Engineer: An arginine sits on one of the target's helices, with a tyrosine right beside it. What protein is this, and how does the binder meet it? Here are the sequences.

Target: MKKGYIVARVQIHDPEGFKTYLDIGLPSLDRFGGRSLVLGGQYTTFEGQERERHVVIEFDSYQTALDCYNSPEYQAAAEIRKRYAETDLVVVEGT

Starting nanobody: EVKLVESGGGLVQPGGSLRLSCAASGSLSNLLLVGWYRQTPGKQRDLVADILLAGNTFYGDSVKGRFTISRDNTKNTVYLQMNSLKPEDTAVYYCYGIDRSGNRYWGQGTQVTVSS

Folding the sequences together gives this model.
């Protein structure tokens, strides 16, 4: 079965606000079986706009990733994230 | 579990001031984010301001410079000081909070009317 992914690039404007998002958001990912393949690791930007944090979370399916993103718990965290960081986030199916 | 109760709404003239209070029934320090939304009839709720447990604040563009949010965890109360009020600030104001588990809490609302 094809996996599902949350892929995000983040620019943090307020580190304490972003930490508050992580405190709520990371446990909600775990509840949906999310596996962190990339979570703020070392990076080199070769093309496009610079972002300081890169995230890839793997789920058992595309629908599971969507369900996680749309969950009440994650959406509460996302409200905080959007106020204190700029994020390009997509849910995408793998091969 | 937290219950949020607003007070301090009322009728005020343009240019006037009001201070809203939001009392929490449980410890306010259990809320990582607390703040205020407002709603006019027929429209969606709009963010007014919020404040993190760490003290960081965020304001909607239409209220920046006129409104100030603060929290007093020892009194379990969040305050919204509203200065230089305009008729467009007329709305029901709701206290809102998010706890560490991501649970969201809403108050019942308090009416603010800015009219001559």
């Amino acid at each position: 079965m094809k996996k599902g992914y949350i892929v995000a690039r983040v620019q943090i404007h307020d580190p304490e606000g972003f930490k508050t998002y992580l405190d709520i958001g990371l446990p909600s990912l775990d509840r949906f079986g999310g596996r962190s393949l990339v979570l703020g690791g070392q990076y080199t930007t070769f093309e496009g706009q610079e972002r300081e944090r890169h995230v890839v979370i793997e789920f058992d399916s595309y629908q599971t990733a969507l369900d996680c993103y749309n969950s009440p718990e994650y959406q509460a965290a996302a409200e905080i994230r959007k106020r204190y960081a700029e994020t390009d986030l997509v849910v995408v199916e793998g091969t | 579990e937290v219950k949020l109760v607003e007070s301090g709404g009322g009728l005020v003239q343009p240019g006037g001031s009001l201070r809203l209070s939001c009392a929490a029934s449980g410890s306010l320090s259990n809320l990582l984010l607390v703040g205020w939304y407002r709603q006019t009839p027929g429209k969606q709720r709009d963010l007014v301001a919020d404040i993190l447990l760490a003290g960081n604040t965020f304001y909607g563009d239409s209220v920046k410079g006129r409104f100030t949010i603060s929290r007093d965890n020892t009194k379990n109360t969040v305050y919204l000081q509203m200065n230089s009020l305009k008729p467009e600030d007329t709305a029901v104001y709701y206290c809102y909070g998010i706890d560490r588990s991501g649970n969201r809490y809403w108050g019942q609302g308090t009416q603010v009317t800015v009219s001559s």

Analyst: It is a DUF1330 domain-containing protein from Stappiaceae, possibly just one domain of it. All structures and outcomes here are computed predictions, unchecked by experiment. Numbering runs sequentially along each chain, without an antibody scheme.

That arginine is Arg83, and its neighbour is Tyr84. In the starting design, our first baseline, Arg83 forms a salt bridge with the binder's Asp50, hydrogen-bonds to framework Tyr37 and rests against framework Leu47. The site is mostly helical, though the target's Asp14 lies in a loop.

Engineer: What does Phe58→Leu + Ser101→Gly do to the binder?

Analyst: Phe58, in CDR2, lies against the target's Arg83 and Tyr84, while Ser101, in CDR3, only grazes its Glu73. The mutant comes out behind in the prediction, with no reliable placement on the target. Losing the aromatic ring could explain that, but two residues change together.

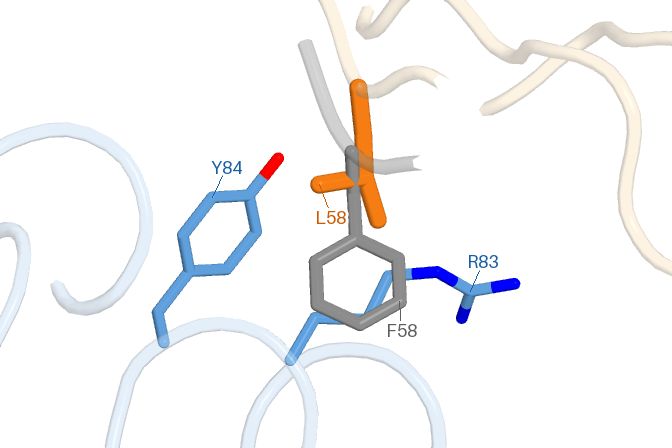
Phe58→Leu near the target's Arg83 and Tyr84, with the old side chain gray, the new one orange and target residues blue. Here and below, any dashes link polar atoms that lie close in one sampled model; some don't hold up in repeat predictions, and the text doesn't count them.

Engineer: And Arg100→Met + Arg104→Tyr, both in CDR3?

Analyst: Arg100 brushes the target's Ile24, and Arg104 rests on its Ala76 and forms a salt bridge with Glu79. The pair is predicted to be damaging, and the binding mode becomes uncertain. Tyrosine cannot supply the charge that pairs with Glu79, which may contribute.

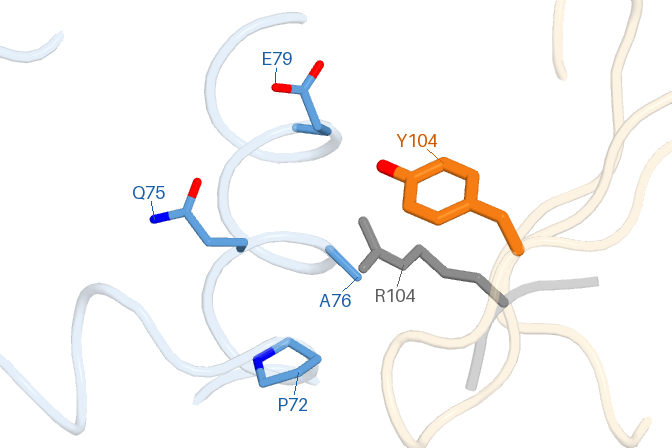
Arg104→Tyr with the target's Pro72, Gln75, Ala76 and Glu79.

Engineer: What about Phe58→Leu alone?

Analyst: That isolates the ring covering the target's Arg83 and Tyr84. The prediction puts it behind the baseline, without a dependable pose. Leucine is hydrophobic too, so this patch probably prefers a flat aromatic face, which can lie along an arginine and against another ring.

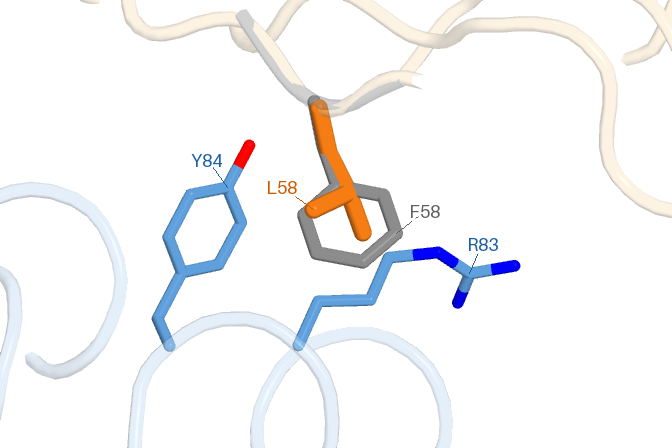
Phe58→Leu beside the target's Arg83 and Tyr84.

Engineer: How does Gly102→Asn fare?

Analyst: This CDR3 glycine makes only glancing contact with the target's Ile24, Pro72 and Ala76. The mutation is predicted to be advantageous and enters the baseline. Asn102 settles against Pro72, Gln75 and Ala76, and the pose shifts. The binder's Leu32 and Leu52 gain contact with Ile80, and its Ile98 with Glu79. Meanwhile Leu32 leaves Thr20, Leu33 leaves Ile80, and Asn56 loses its hydrogen bond to Asp14. The gain may come from the added side chain or from the repositioning.

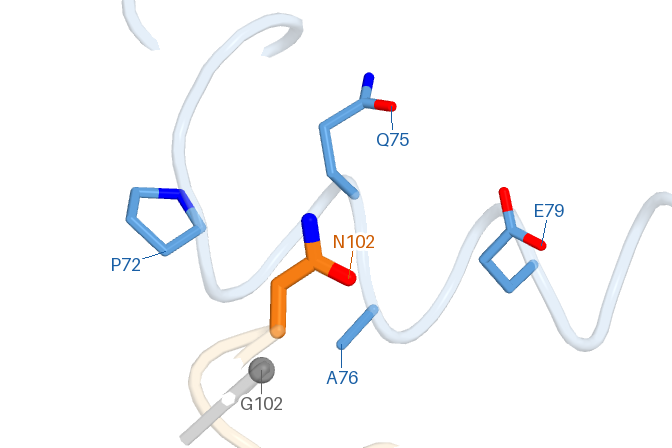
Gly102→Asn with the target's Pro72, Gln75, Ala76 and Glu79.

Engineer: What happens with Leu33→Tyr in CDR1?

Analyst: Leu33 now just skims the target's Arg83. The mutant comes out far behind in the prediction and has no trustworthy pose. The larger ring may be hard to accommodate with the binder seated this way.

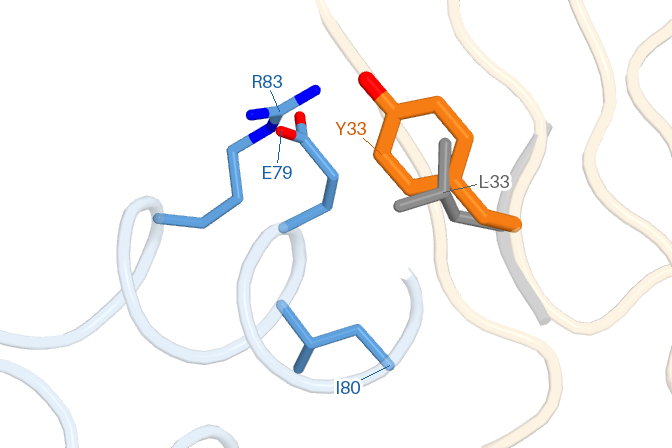
Leu33→Tyr near the target's Glu79, Ile80 and Arg83.

Engineer: And Leu33→Tyr + Ser101→Asn?

Analyst: Both old residues are marginal, Leu33 at the target's Arg83 and Ser101 at its Pro72. This is predicted to be very damaging, with the placement again uncertain. The tyrosine alone suffices for a large loss, so we learn only that Asn101 does not rescue it.

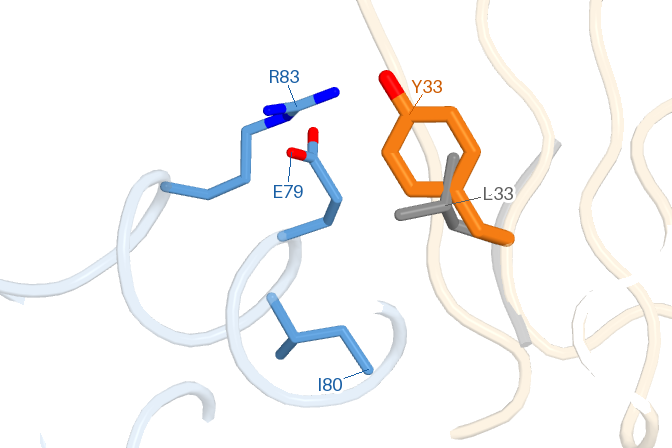
Leu33→Tyr alongside the target's Glu79, Ile80 and Arg83.

Engineer: How about Asn56→Leu + Phe58→Gly + Arg104→Leu?

Analyst: Asn56, in CDR2, leans on the target's Tyr84, Phe58 covers Arg83 and Tyr84, and Arg104 pairs with Glu79. The mutant falls far behind in the prediction, and no clear pose emerges. Removing both a ring and a salt bridge is plausibly costly, though the individual effects cannot be separated.

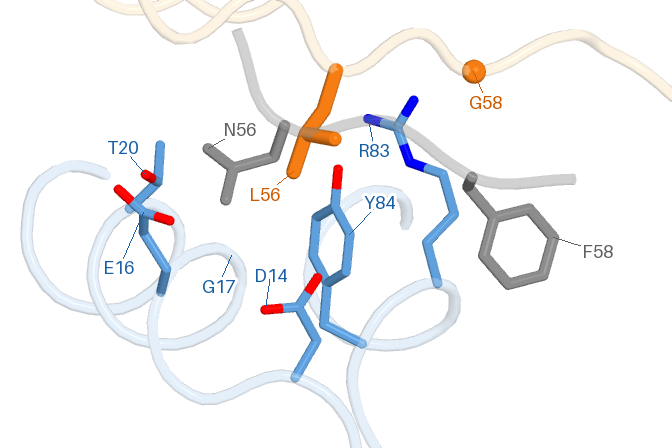
Asn56→Leu + Phe58→Gly with the target's Asp14, Glu16, Arg83 and Tyr84.

Engineer: What does Leu33→Tyr + Ala54→Gly + Asn56→Ser give?

Analyst: Leu33 grazes the target's Arg83, Ala54 in CDR2 grazes Thr20, and Asn56 rests on Tyr84. The combination comes out ahead in the prediction and becomes the baseline.

The pose shifts. Ser56 hydrogen-bonds to the target's Asp14 and Glu16, and the backbones of both Gly54 and Ser56 bond to Glu16. Tyr33 contacts Ile80 and hydrogen-bonds to Arg83. The binder's Asp50 and Phe58 backbone gain hydrogen bonds to Tyr84, and Leu52 meets Glu16. Leu32 and Leu52 leave Ile80, and Asp50 loses its close fit against Arg83.

Small residues probably let CDR2 approach the acidic patch closely enough for backbone bonding. No single mutation can take the credit, but the effect of Tyr33 evidently depends on its surroundings.

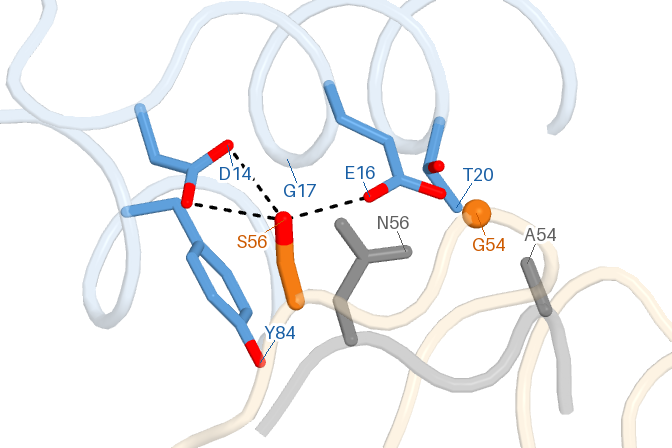
Ala54→Gly + Asn56→Ser with the target's Asp14, Glu16, Gly17, Thr20 and Tyr84.

Engineer: What about Val34→Ala + Asn102→Gly?

Analyst: Val34, in CDR1, has no lasting target contact. Asn102 now lies against the target's Ile24 and hydrogen-bonds to its backbone. This pair is predicted to be advantageous, so both mutations carry forward.

Ala34 makes no steady contact either, and Gly102 only brushes Ile24, Pro72 and Ala76. The binder's Leu32 regains Thr20, and Tyr96 in CDR3 contacts and hydrogen-bonds to Glu79. Tyr33 loses its bond to Arg83, and Ile98 leaves Ile24. The contacts don't clearly explain the gain, but an earlier helpful mutation can prove dispensable once the pose has moved.

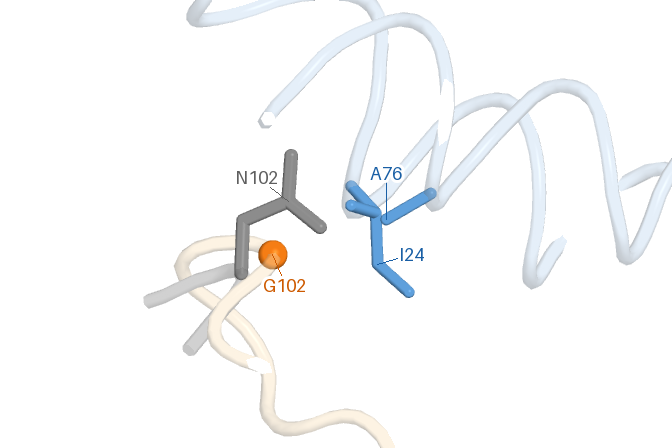
Asn102→Gly near the target's Ile24 and Ala76.

Engineer: How does Arg100→Lys + Arg104→Thr turn out?

Analyst: Arg100 lightly touches the target's Asp23 and Ile24. Arg104 rests on Ala76, forms a salt bridge with Glu79 and hydrogen-bonds to the Pro72 backbone. The prediction leaves this mutant far behind, with no settled pose. Lysine keeps its position charged, whereas threonine gives up both charge and reach, making it the likelier cause.

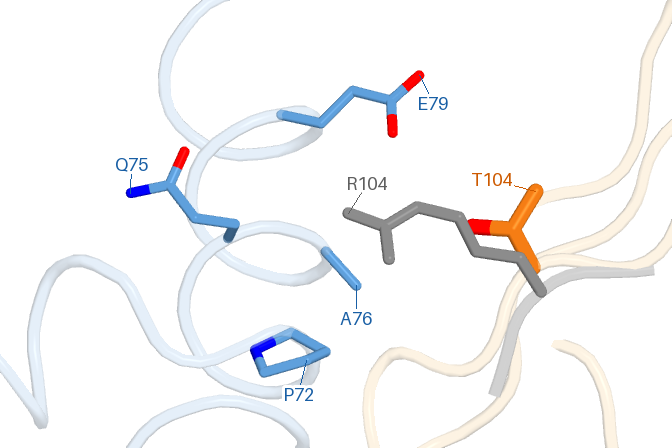
Arg104→Thr beside the target's Pro72, Gln75, Ala76 and Glu79.

Engineer: And Leu53→Ile + Arg104→Ile?

Analyst: Leu53, in CDR2, skims the target's Glu16, and Arg104 spans Pro72, Ala76 and Glu79. The pair is predicted to be strongly damaging, and its placement is unreliable. Isoleucine cannot replace arginine's polar bonds. Every mutant lacking Arg104 has fared worse, which suggests it matters, although each carries other mutations.

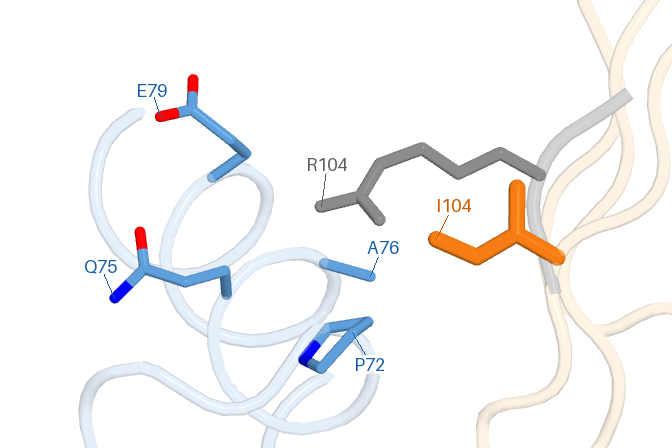
Arg104→Ile with the target's Pro72, Gln75, Ala76 and Glu79.

Engineer: What does Ser56→His do?

Analyst: Ser56 nestles against the target's Glu16, bonding to it and to Asp14. The mutant comes out far behind in the prediction, lacking a credible pose. Histidine can donate hydrogen bonds, but its ring probably does not fit the same close geometry.

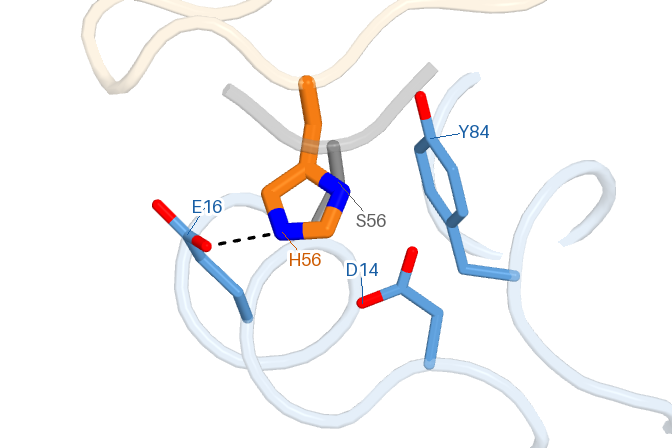
Ser56→His near the target's Asp14, Glu16 and Tyr84.

Engineer: And Gly54→Pro?

Analyst: Gly54 hydrogen-bonds through its backbone to the target's Glu16. Proline is predicted to be damaging here. It lies against Glu16 without that bond, and the binder's Leu52 loses contact with Glu16 too. A likely reason is that proline has no backbone NH to donate and also restricts the loop's shape.

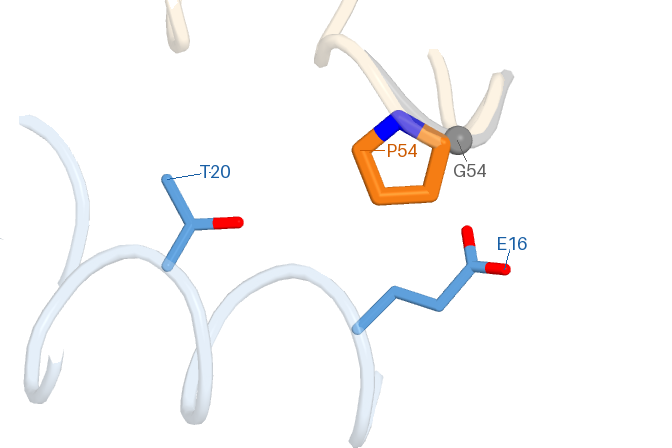
Gly54→Pro with the target's Glu16 and Thr20.

Engineer: How about Ser56→Tyr?

Analyst: This replaces the small hydroxyl residue linking the target's Asp14 and Glu16, and it lands far behind in the prediction. Tyr56 still bonds to Asp14 and spreads over Asp14, Glu16, Gly17, Thr20 and Tyr84, but the hydrogen bonds to Glu16 disappear. The pose shifts, costing the binder its Leu32 contact with Thr20, Leu52 contact with Glu16 and Asp50 bond to Tyr84. Broader contact apparently cannot make up for the disturbed network.

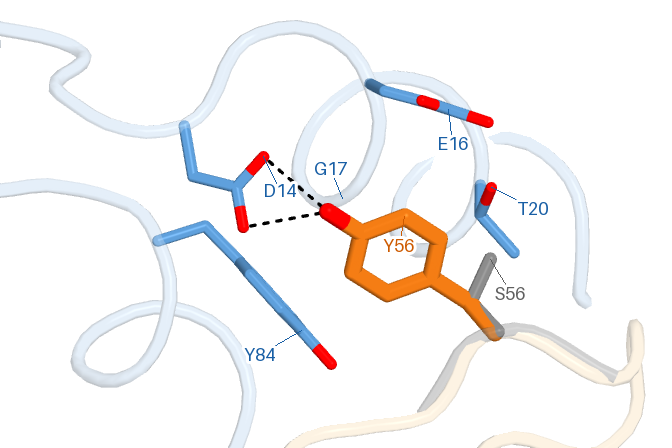
Ser56→Tyr among the target's Asp14, Glu16, Gly17, Thr20 and Tyr84.

Engineer: What happens with Tyr33→Ser + Gly55→Asn?

Analyst: Tyr33 rests on the target's Ile80, while Gly55, in CDR2, grazes Glu16. The mutant comes out ahead in the prediction and is the new baseline. Ser33 still contacts Ile80, and Asn55 remains marginal at Glu16. The binder's Asp50 fits against Arg83 again, although Tyr96 no longer lies against Glu79 and Arg104 loses its bond to Pro72. Less bulk near Arg83 may help, but Asn55 could equally influence the loop.

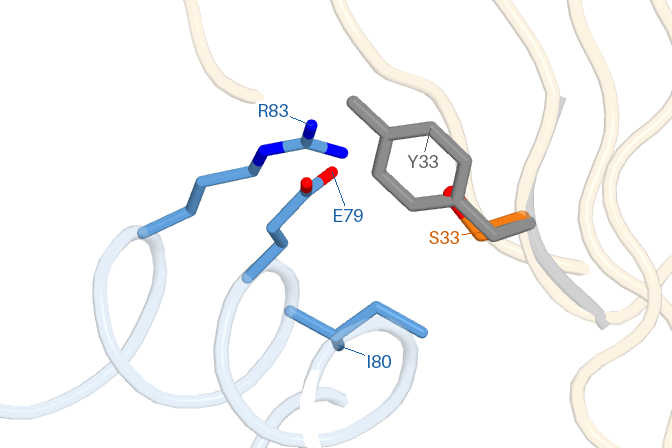
Tyr33→Ser beside the target's Glu79, Ile80 and Arg83.

Engineer: What about Ser56→Thr?

Analyst: Ser56 still bonds to the target's Asp14 and Glu16. Threonine is predicted to be very damaging, leaving the binding mode unresolved. It keeps a hydroxyl and adds only a methyl, so together with histidine and tyrosine it suggests very little room here in this pose.

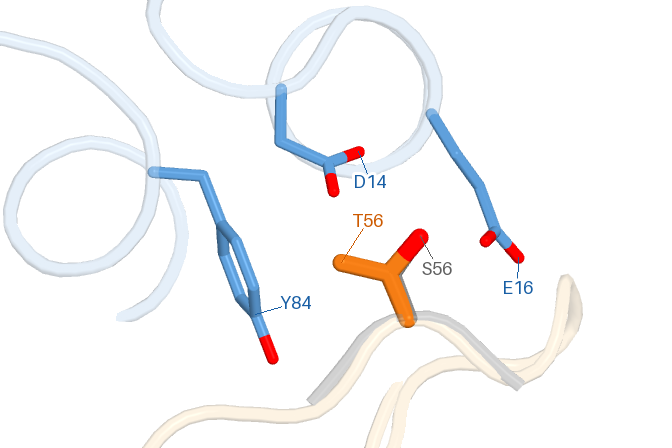
Ser56→Thr with the target's Asp14, Glu16 and Tyr84.

Engineer: And Ile51→Tyr + Phe58→Gln?

Analyst: Ile51, in CDR2, has only faint contact with the target's Tyr84, while Phe58 covers Tyr84 and Arg83. This mutant trails far behind in the prediction, with no convincing pose. The result fits a need for the ring at position 58, though a bulky Tyr51 might also distort the loop.

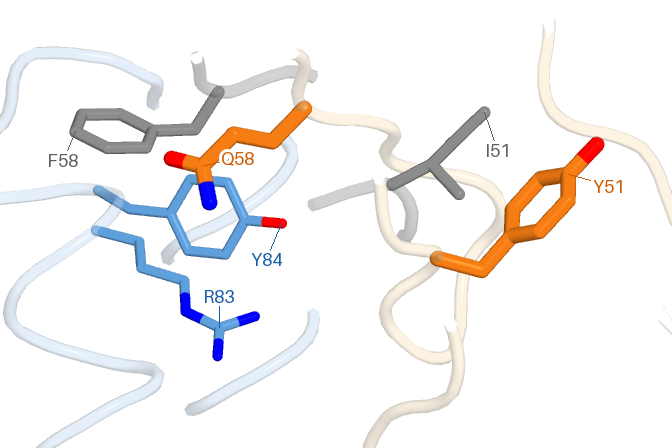
Ile51→Tyr + Phe58→Gln near the target's Arg83 and Tyr84.

Engineer: How does Gly54→Lys + Thr57→Phe fare?

Analyst: Gly54 makes its backbone bond to the target's Glu16, and Thr57, also in CDR2, brushes Tyr84. The pair is predicted to be heavily damaging, and the pose is uncertain. Lysine might seem suited to an acidic patch, but either larger side chain could upset the close approach of the loop.

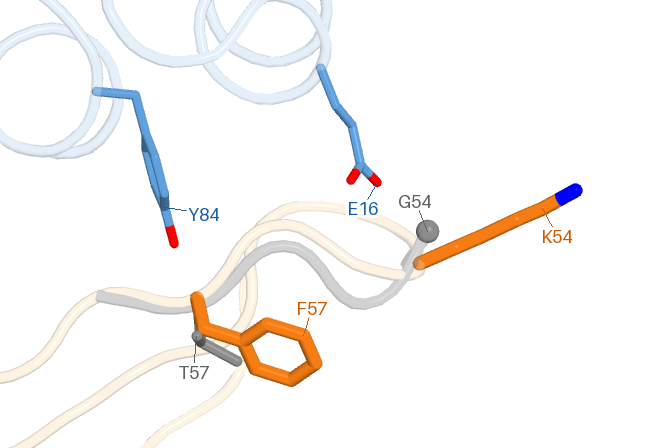
Gly54→Lys + Thr57→Phe with the target's Glu16 and Tyr84.

Engineer: What does Leu52→Val do?

Analyst: Leu52 sits among the target's Glu16, Thr20 and Tyr84. Valine comes out behind in the prediction. It keeps Thr20 and Tyr84 but trades Glu16 for Gly17. The binder's Gly54 and Ser56 lose their backbone bonds to Glu16, and Leu32 leaves Thr20. Leucine's length and shape probably position the loop for those bonds.

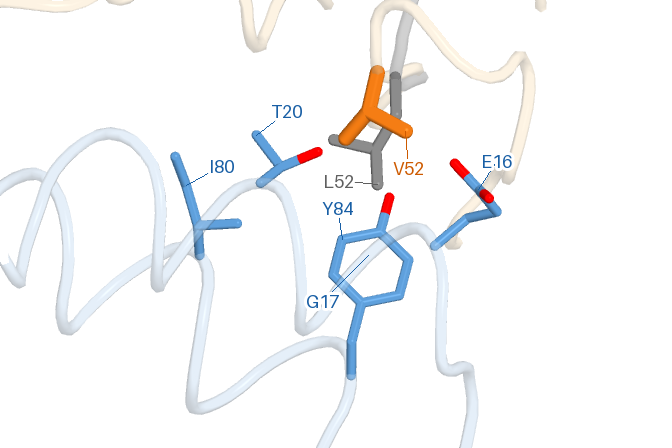
Leu52→Val among the target's Glu16, Gly17, Thr20, Ile80 and Tyr84.

Engineer: Which design is best overall?

Analyst: The baseline carrying Leu33→Ser + Val34→Ala + Ala54→Gly + Gly55→Asn + Asn56→Ser relative to the start. It comes out far ahead of the starting design in the prediction, with a confidently modelled interface.

Final nanobody: EVKLVESGGGLVQPGGSLRLSCAASGSLSNLLSAGWYRQTPGKQRDLVADILLGNSTFYGDSVKGRFTISRDNTKNTVYLQMNSLKPEDTAVYYCYGIDRSGNRYWGQGTQVTVSS

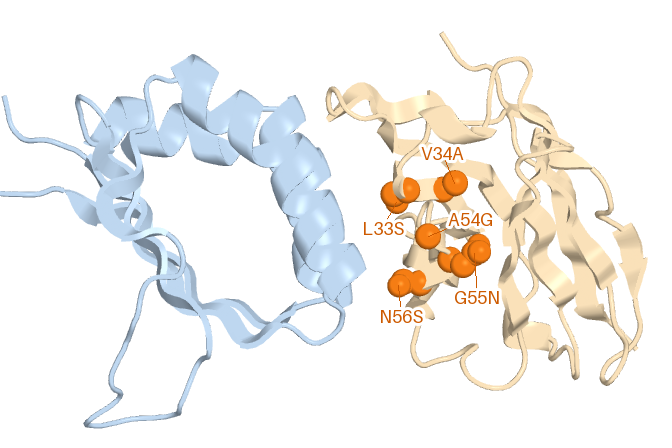
The whole final complex, with the target pale blue, the binder pale orange and side chains that differ from the start as orange spheres.

Engineer: So what does this target want from a binder?

Analyst: Around the target's Arg83 and Tyr84, the predictions favor an aromatic ring at binder position 58. Beside it, the acidic Asp50 forms a salt bridge with Arg83 and hydrogen-bonds to Tyr84, while Tyr37, Tyr96 and Leu47 also hold Arg83. Those supporting residues were never varied, so their importance is inferred from contacts.

At the target's Asp14 and Glu16, the predictions favor a compact CDR2 with backbone donors available: glycine at 54, serine at 56, and leucine at 52 to support them.

Elsewhere, they favor keeping the long, positive Arg104 opposite the target's Glu79. The binder's Leu32 covers Thr20 and Ile24, its Ile98 and small Ser33 meet Ile80, and its Arg100 pairs with Asp23 in the final model.

The changes to avoid, on these predictions, are enlarging Ser56, putting proline at 54, shortening Leu52, removing the Phe58 ring and, less certainly, taking the charge from Arg104.